Our target is a dinitrogenase iron-molybdenum cofactor biosynthesis domain-containing protein from Rhodospirillales, possibly just one domain of the full protein.

Here is its sequence: MRIAVSSNDGKQLCGHAGQARHWLIFEGEMGGRASQIDRLELAPQNVFHHHKDANGPHPLESVQALISKSAGEGFLRRMAKKGIDAKLTTERNAQKAADDYLAGRLKPPPVPGLMSLFCKLRDMFSEH

We start from this nanobody: EVQLVESGGGLVQAGGSLRLSCVASGITIANNLVAWYRQPPGNERDWVATISVRGTDYADSVKGRFTVSRDNAKNTLYLQMNSLEPEDTATYYCWDGWKQIWGQGTLVTVSS

This is the structural model for those sequences.
Amino acid sequence: MRIAVSSNDGKQLCGHAGQARHWLIFEGEMGGRASQIDRLELAPQNVFHHHKDANGPHPLESVQALISKSAGEGFLRRMAKKGIDAKLTTERNAQKAADDYLAGRLKPPPVPGLMSLFCKLRDMFSEH
Amino acid sequence: EVQLVESGGGLVQAGGSLRLSCVASGITIANNLVAWYRQPPGNERDWVATISVRGTDYADSVKGRFTVSRDNAKNTLYLQMNSLEPEDTATYYCWDGWKQIWGQGTLVTVSS
């Protein structure tokens, strides 16, 4: 399986998957270790935020998993529709994040329930 | 260093068949997302077909008539085009999603 990890420096994870240009591509099987097989820089029109599905497939569309520090809810829904397992993590090291994903022990993001609670309170206030 | 070279275009009568080839060099395409696009005369480039590790996908206008495949030993992508129509007239391009590289194109003309 192939795993894309957002990383600007080729070593550490970077945030905002929807805006990330630089991706490390890992290959491995569940229970095994990840090997980095490529590094990809998305052209500006292929940054996820700018890419339109009507223009054809996204360069990363065939990966099975995608790992980043952060992403918006819209990005996560888009990945789910494409059948991509998108994970957010507090892990800083891209190689370790890929290995931990394959091992089923990737560190989770910060507590998303607290952020969801703040959003729900704001929605109630704004008559949503 | 990395190149995609299309071939197999030409003039064919409506109802005919044609097979396009795209030979990759400088990269191995076996596990890449690769696609065919076409640009009709005076129009924008339209997506035609995709092959990846997830399988194949097609634009509605070519579904059932076109088949995308690849030969890993030859590092080559194919487009088998059957039941060709004049509306299929276009320059056909190969695209590699990993390197985001286009081929130079091969012209297909379908006469009525």
């Amino acid at each position: 399986m192939r795993i894309a990890v957002s990383s600007n420096d080729g070593k550490q994870l970077c945030g905002h998957a929807g805006q990330a240009r630089h991706w490390l591509i890992f290959e491995g099987e569940m229970g095994g270790r990840a090997s980095q097989i490529d590094r990809l820089e998305l052209a500006p029109q292929n940054v996820f935020h700018h890419h339109k599905d009507a223009n054809g497939p996204h360069p990363l569309e065939s990966v099975q998993a995608l790992i980043s520090k952060s992403a918006g809810e819209g990005f996560l829904r888009r990945m789910a529709k494409k059948g991509i397992d998108a994970k957010l993590t507090t892990e800083r090291n891209a190689q370790k994040a890929a290995d931990d994903y394959l091992a089923g022990r990737l560190k989770p993001p910060p507590v998303p329930g607290l952020m969801s609670l703040f959003c729900k309170l704001r929605d109630m206030f704004s008559e949503h | 260093e990395v190149q995609l070279v299309e071939s197999g275009g030409g003039l064919v009568q409506a109802g005919g068949s044609l097979r396009l080839s795209c030979v990759a060099s400088g990269i191995t395409i076996a596990n890449n997302l690769v696609a065919w696009y076409r640009q009709p005369p005076g129009n924008e480039r339209d997506w035609v077909a995709t092959i990846s590790v997830r399988g194949t996908d097609y634009a509605d206008s070519v579904k059932g008539r076109f088949t995308v495949s690849r030969d890993n030993a030859k590092n080559t992508l194919y487009l088998q085009m059957n039941s060709l129509e004049p509306e299929d007239t276009a320059t056909y391009y190969c695209w590699d999603g990993w390197k985001q590289i286009w081929g130079q194109g091969t012209l297909v003309t379908v006469s009525s």

Both chains are numbered sequentially, with no antibody numbering scheme. All the structures and binding outcomes we discuss come from computation, not measurement.

The site centres on the target's stretch from Asn55 to Ser62, including Pro57 and Pro59. To one side lie strands bearing Arg2, Ile25, Asp38, Leu40 and Glu41, and to the other lie Lys82 and Gly83. The nanobody meets this surface with all three CDRs and two framework residues, Tyr37 and Trp47. Each design is built on the best one so far, which we call the reference.

We begin with two changes to the binder, leucine 33 to arginine and serine 52 to methionine. Leu33, in CDR1, rests against the target's Pro57, Glu61 and Ser62, while Ser52, in CDR2, only grazes Ser62. For this mutant, predicted binding is greatly diminished. No reliable bound arrangement emerges. Both new side chains are longer and may crowd the target, but we cannot separate their effects.

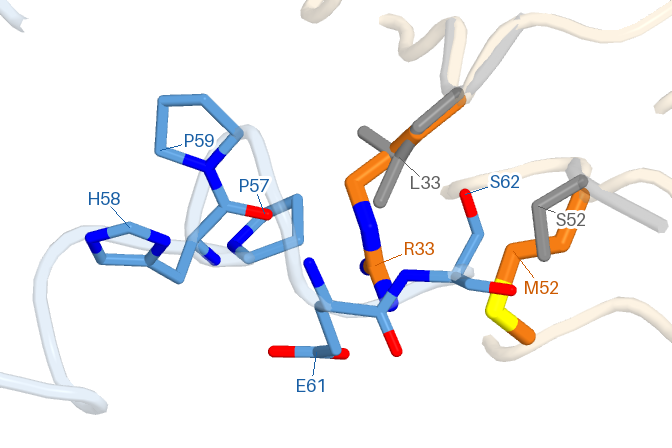
Leucine 33 to arginine and serine 52 to methionine, overlaid on the earlier pose near target Pro57, Glu61 and Ser62, with old side chains gray, new ones orange and target residues blue. Each close-up shows one of several predicted models, with close polar atoms joined by dashes; a bond that most other predictions lack is treated as absent in the text.

Now take arginine 54 to lysine, in CDR2. Arg54 hydrogen-bonds to the backbone of the target's Glu61, Val63 and Gly83 and leans on Ser62. The binder carrying this change is predicted to outperform the reference, and takes its place. Lysine keeps these contacts, except that the bond to Gly83 moves to Lys82. Its compact charged tip may fit among the backbone carbonyls more easily than arginine's broad one.

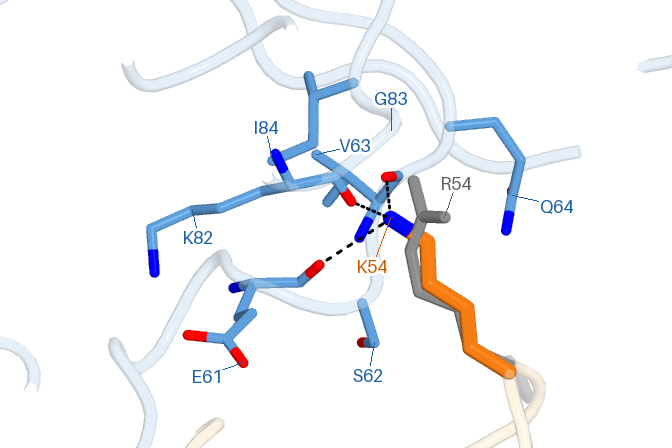
Arginine 54 to lysine, with target Glu61, Val63, Lys82 and Gly83.

Next comes serine 52 to leucine, at the position that skims the target's Ser62. Predicted affinity falls far below the reference, and the model finds no convincing way to seat the binder. Taken with the methionine design, this suggests little room for a bulky, nonpolar side chain here.

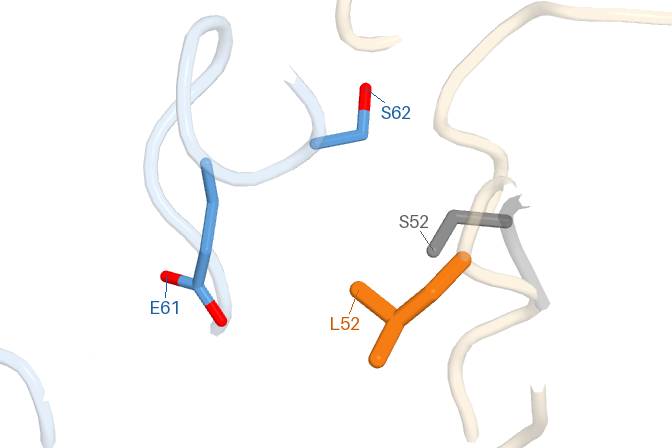
Serine 52 to leucine, overlaid on the earlier pose beside target Glu61 and Ser62.

In CDR3, we pair tryptophan 98 to leucine with glutamine 100 to phenylalanine. Trp98 lies against the target's Arg2 and Ile25 and hydrogen-bonds to Asp38. Gln100 touches Leu42 and Pro59, and bonds to Asn46 and the backbone of Glu41 and Ala43. With both changes present, modelled binding appears diminished. Leu98 retains only Ile25, Phe100 only Pro59, and the binder's Lys54 lets go of Glu61 and Ser62. The lost hydrogen bonds may matter, though this design alone cannot tell us which change is responsible.

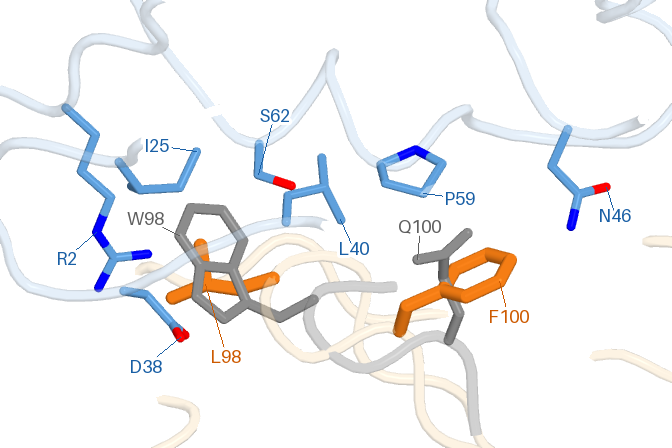
Tryptophan 98 to leucine and glutamine 100 to phenylalanine, with target Ile25, Asp38, Asn46 and Pro59.

Next door is glycine 97 to arginine. Gly97 makes only faint contact with the target's Pro59. This mutant's predicted binding is sharply reduced, with no dependable complex to inspect. Glycine may leave space that the target needs, or allow a bend in CDR3 that other residues resist.

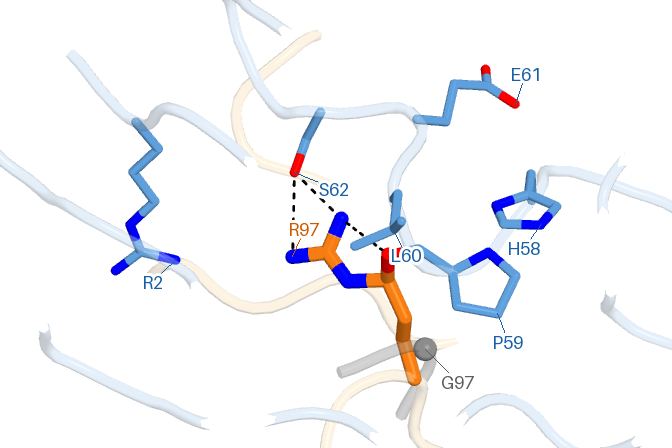
Glycine 97 to arginine, near target His58, Pro59 and Ser62.

Now consider tryptophan 98 to leucine alone, replacing the ring that meets the target's Arg2, Ile25 and Asp38. This binder surpasses the reference in predicted binding, so Leu98 is carried forward alongside Lys54. Leucine sits against Ile25 and Asp38, and the binder's Gln100 picks up Leu40, although several hydrogen bonds disappear. A smaller hydrophobic group may let CDR3 settle more comfortably on the strands. The result also points to Phe100 as the liability in the earlier pair.

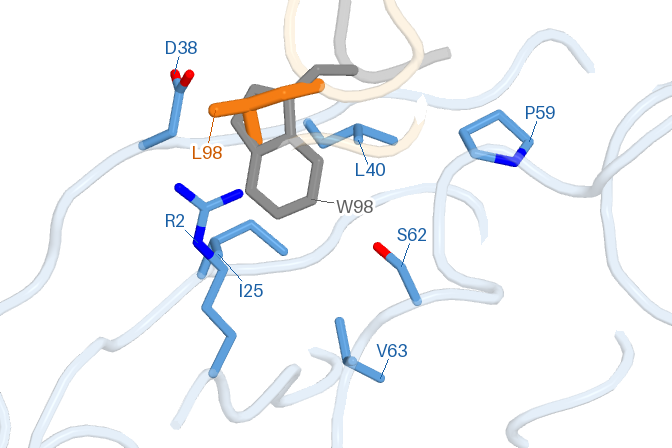
Tryptophan 98 to leucine, with target Arg2, Ile25, Asp38 and Leu40.

Our next design combines valine 53 to arginine with glutamine 100 to arginine. Val53, in CDR2, brushes the target's Ser62 and Gln64. Gln100 now rests on Leu40 and Pro59 and bonds to the Glu41 backbone. Computed affinity is much lower than the reference's. Arg53 hardly reaches Gln64, while Arg100 gives up Glu41 for a salt bridge to Asp38 and a bond to the Arg39 backbone. The whole binder shifts, so the new bonds may come at the expense of the overall fit, though we cannot pin that on either change.

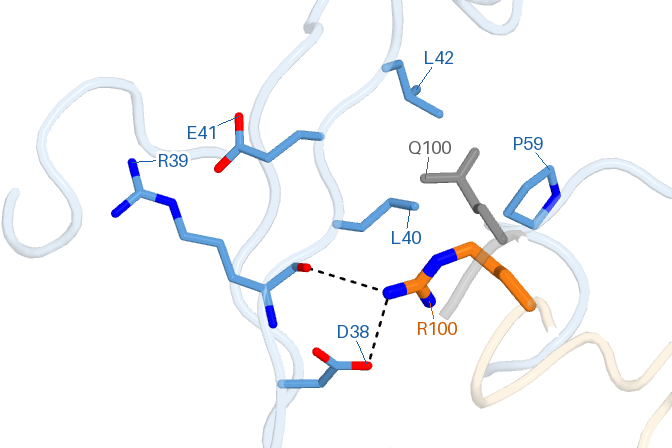
Glutamine 100 to arginine, with target Asp38, Arg39, Leu40 and Glu41.

Back in CDR1, we have asparagine 32 to tyrosine. Asn32 hydrogen-bonds to the target's Arg2. In the presence of tyrosine, predicted binding appears essentially unaffected, and the reference stays. Tyr32 bonds to Asp38 instead, and contacts elsewhere are both gained and lost. This looks like an even trade between polar partners.

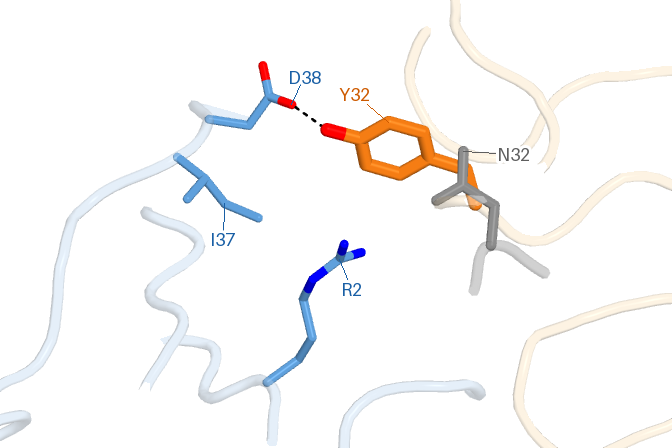
Asparagine 32 to tyrosine, with target Arg2 and Asp38.

In the same loop, take asparagine 31 to glycine together with valine 34 to leucine. Asn31 bonds through its backbone to the target's Arg2, and Val34 has no consistent contact with the target. For this mutant, predicted binding is enhanced, and both changes enter the reference. Gly31 only just reaches Arg2, and Leu34 still makes no lasting contact. Elsewhere, the binder's Ala35 and Trp95 close on Pro57 and its Trp47 on Asn55, while Lys54 loses Glu61, Ser62 and Val63. The pair may reshape CDR1 so that the centre of the interface fits more snugly, but neither change is tested alone.

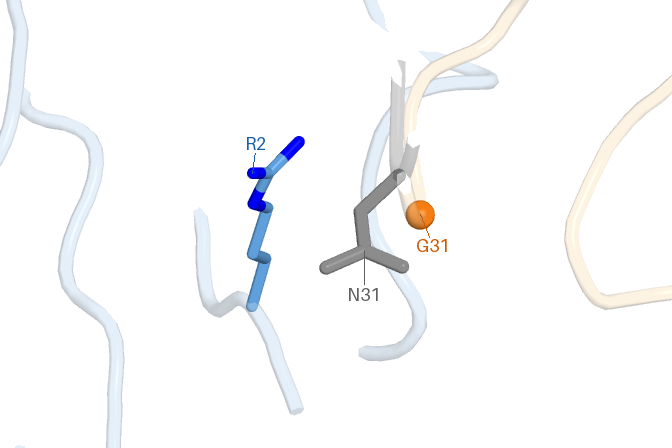
Asparagine 31 to glycine, beside target Arg2.

On this reference we test glutamine 100 to arginine by itself. Gln100 still touches the target's Leu40 and Pro59 and bonds to the Glu41 backbone. The binder carrying arginine is predicted to underperform the reference by a wide margin. Again it reaches Asp38 and the Arg39 backbone and abandons Glu41, and the binder's Leu98 moves from Ile25 and Ser62 to Arg2. The salt bridge apparently cannot make up for that rearrangement, perhaps because the binder's Lys99 already pairs with Asp38.

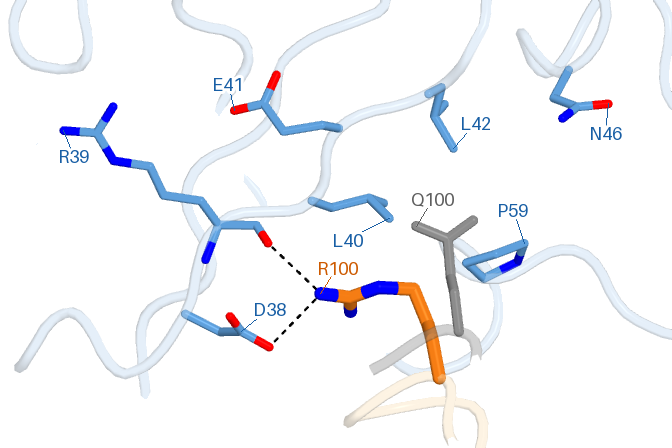
Glutamine 100 to arginine, with target Asp38, Arg39, Glu41 and Pro59.

We turn to threonine 50 to arginine, in CDR2, where Thr50 sits against the target's Pro57. Expected affinity drops steeply relative to the reference. Arg50 keeps Pro57 and adds a salt bridge to Glu61, but the binder's Ala35 comes away from Pro57, Trp47 from Asn55 and Leu33 from Ser62. The long side chain probably disturbs the close fit around the proline.

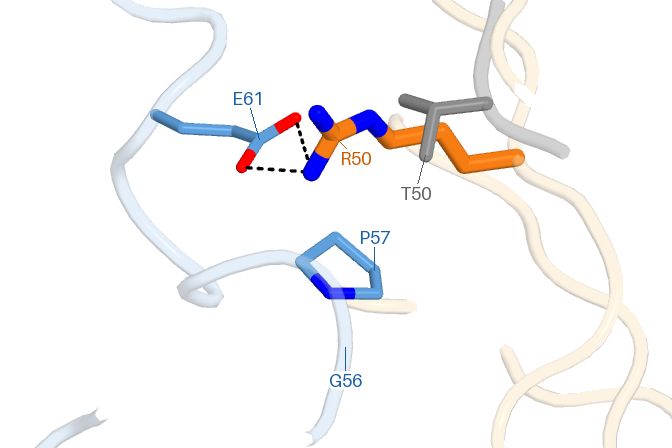
Threonine 50 to arginine, with target Gly56, Pro57 and Glu61.

At that same contact with the target's Pro57, try threonine 50 to valine, which exchanges a hydroxyl for a methyl. With valine present, modelled binding appears greatly diminished. Val50 still touches Pro57, yet the same Ala35 and Trp47 contacts vanish, and Leu33 loses Glu61. So size cannot be the whole story. Threonine's hydroxyl may help organise this surface, although the contacts do not show how.

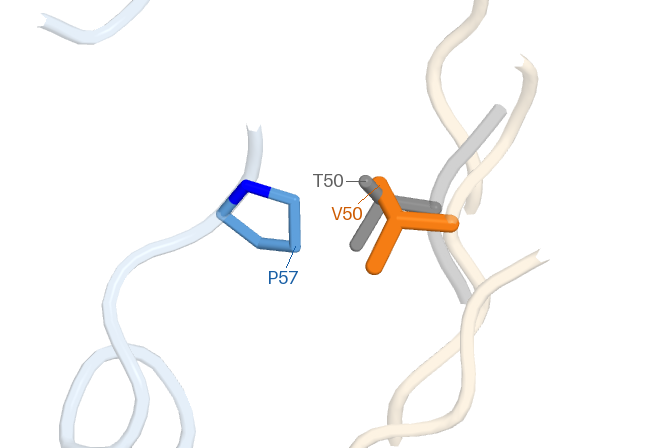
Threonine 50 to valine, beside target Pro57.

Now we combine lysine 54 to tyrosine with glutamine 100 to tyrosine. In this reference Lys54 lies against the target's Lys82 and Gly83, and Gln100 holds Leu40, Pro59 and the Glu41 backbone. This mutant's predicted binding is far weaker. Tyr54 bonds to the Gly83 backbone but leaves Lys82, while Tyr100 keeps its packing and exchanges Glu41 for Asn46. Either could be responsible, but notice that every replacement at 100 has lost the Glu41 bond.

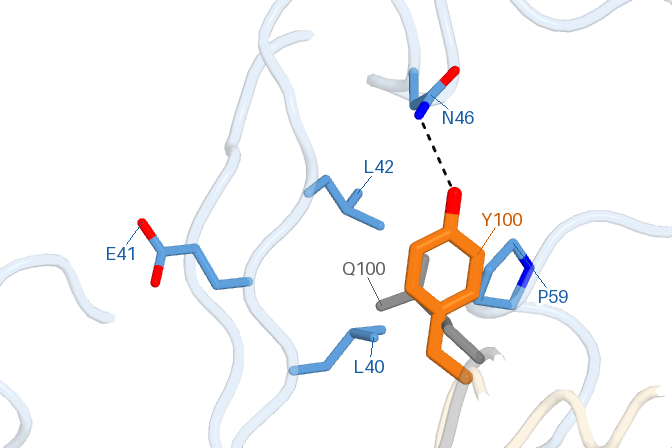
Glutamine 100 to tyrosine, with target Leu40, Glu41, Asn46 and Pro59.

Consider alanine 30 to threonine, in CDR1, where Ala30 has only a glancing contact with the target's Arg2. This binder roughly matches the reference in predicted binding, and we keep alanine. Threonine is just as marginal a contact, which suggests that this position lies outside the working interface.

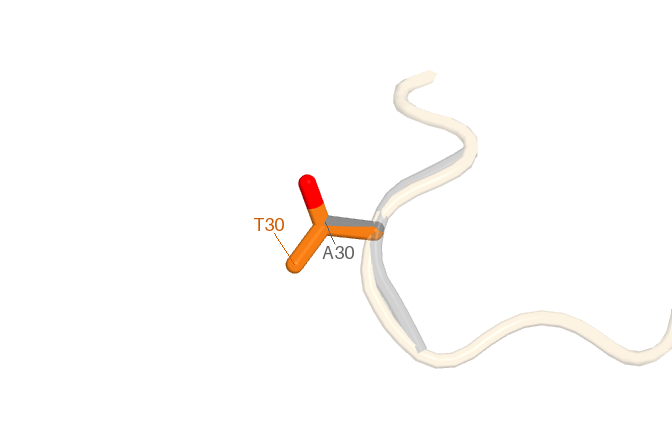
Alanine 30 to threonine, with no target residue near enough to draw.

We return to CDR3 with glycine 97 to phenylalanine. Gly97 now lies just within reach of the target's Leu40, Pro59 and Ser62. Predicted affinity is far poorer than the reference's, and no trustworthy complex forms. Since an aromatic ring fares as arginine did, space or backbone shape is a likelier cause than charge.

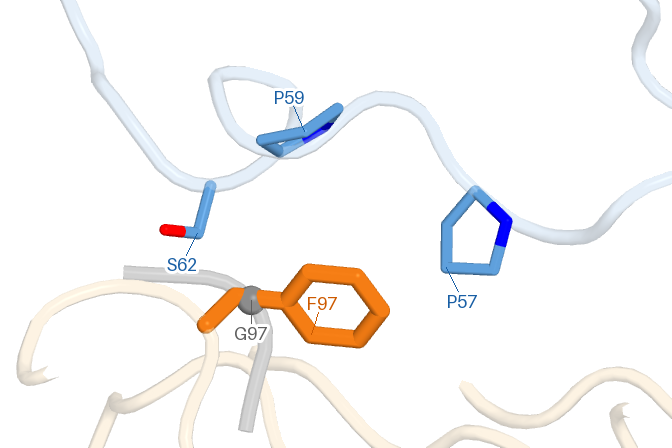
Glycine 97 to phenylalanine, near target Pro57, Pro59 and Ser62.

Then we pair glycine 31 to arginine with glycine 97 to leucine. Gly31 skims the target's Arg2, and Gly97 skims Leu40, Pro59 and Ser62. In the presence of both changes, computed binding appears severely diminished, again without a credible bound position. Leu97 could be enough to explain it, given the other results there, so we learn little about Arg31.

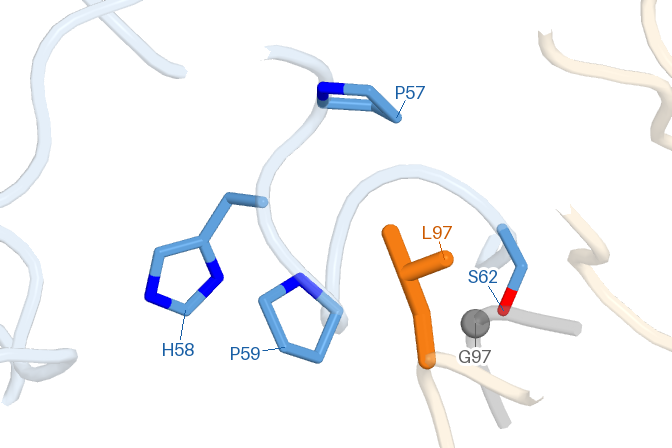
Glycine 97 to leucine, near target Pro57, His58, Pro59 and Ser62.

The best design overall therefore carries asparagine 31 to glycine, valine 34 to leucine, arginine 54 to lysine and tryptophan 98 to leucine. It is predicted to bind far better than the starting nanobody, and its interface is modelled with confidence.

Here is that sequence: EVQLVESGGGLVQAGGSLRLSCVASGITIAGNLLAWYRQPPGNERDWVATISVKGTDYADSVKGRFTVSRDNAKNTLYLQMNSLEPEDTATYYCWDGLKQIWGQGTLVTVSS

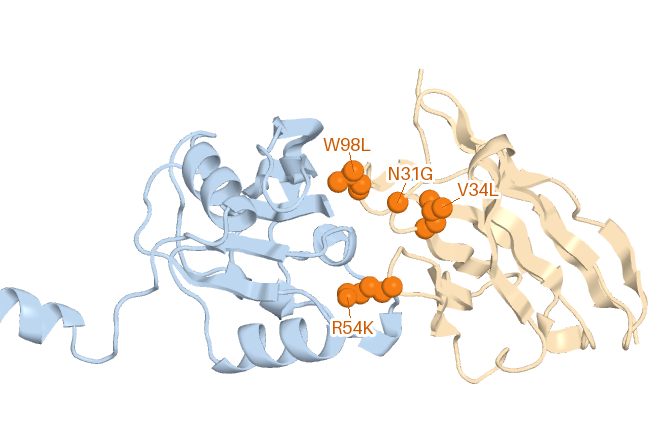
The final complex, with the target pale blue, the binder pale orange and the changed side chains as orange spheres.

So what does this target want? The predictions favor a close fit around its Pro57 and Pro59, supplied by the binder's Leu33, Ala35, Trp47, Thr50 and Trp95, with Tyr37 bonding to the target's Asn55 backbone. At binder position 50 they prefer threonine even to the similarly sized valine. On the strand side, they favor leucine over tryptophan at 98, against the target's Ile25 and Ser62, and a glutamine at 100 that reaches the Glu41 backbone. Lys99, never varied, keeps its salt bridge to the target's Asp38. On the other flank they favor lysine over arginine at 54, beside the target's Lys82 and Gly83. In CDR1, Gly31 and Leu34 are favored as a pair, while 30 and 32 tolerate the polar alternatives tried.

The predictions argue against any of the side chains tried in place of Gly97, against bulk at 52, and against arginine or aromatic rings at 100. They also warn against chasing salt bridges: arginines at 50 and 100 each make one, and both designs are predicted to bind much worse.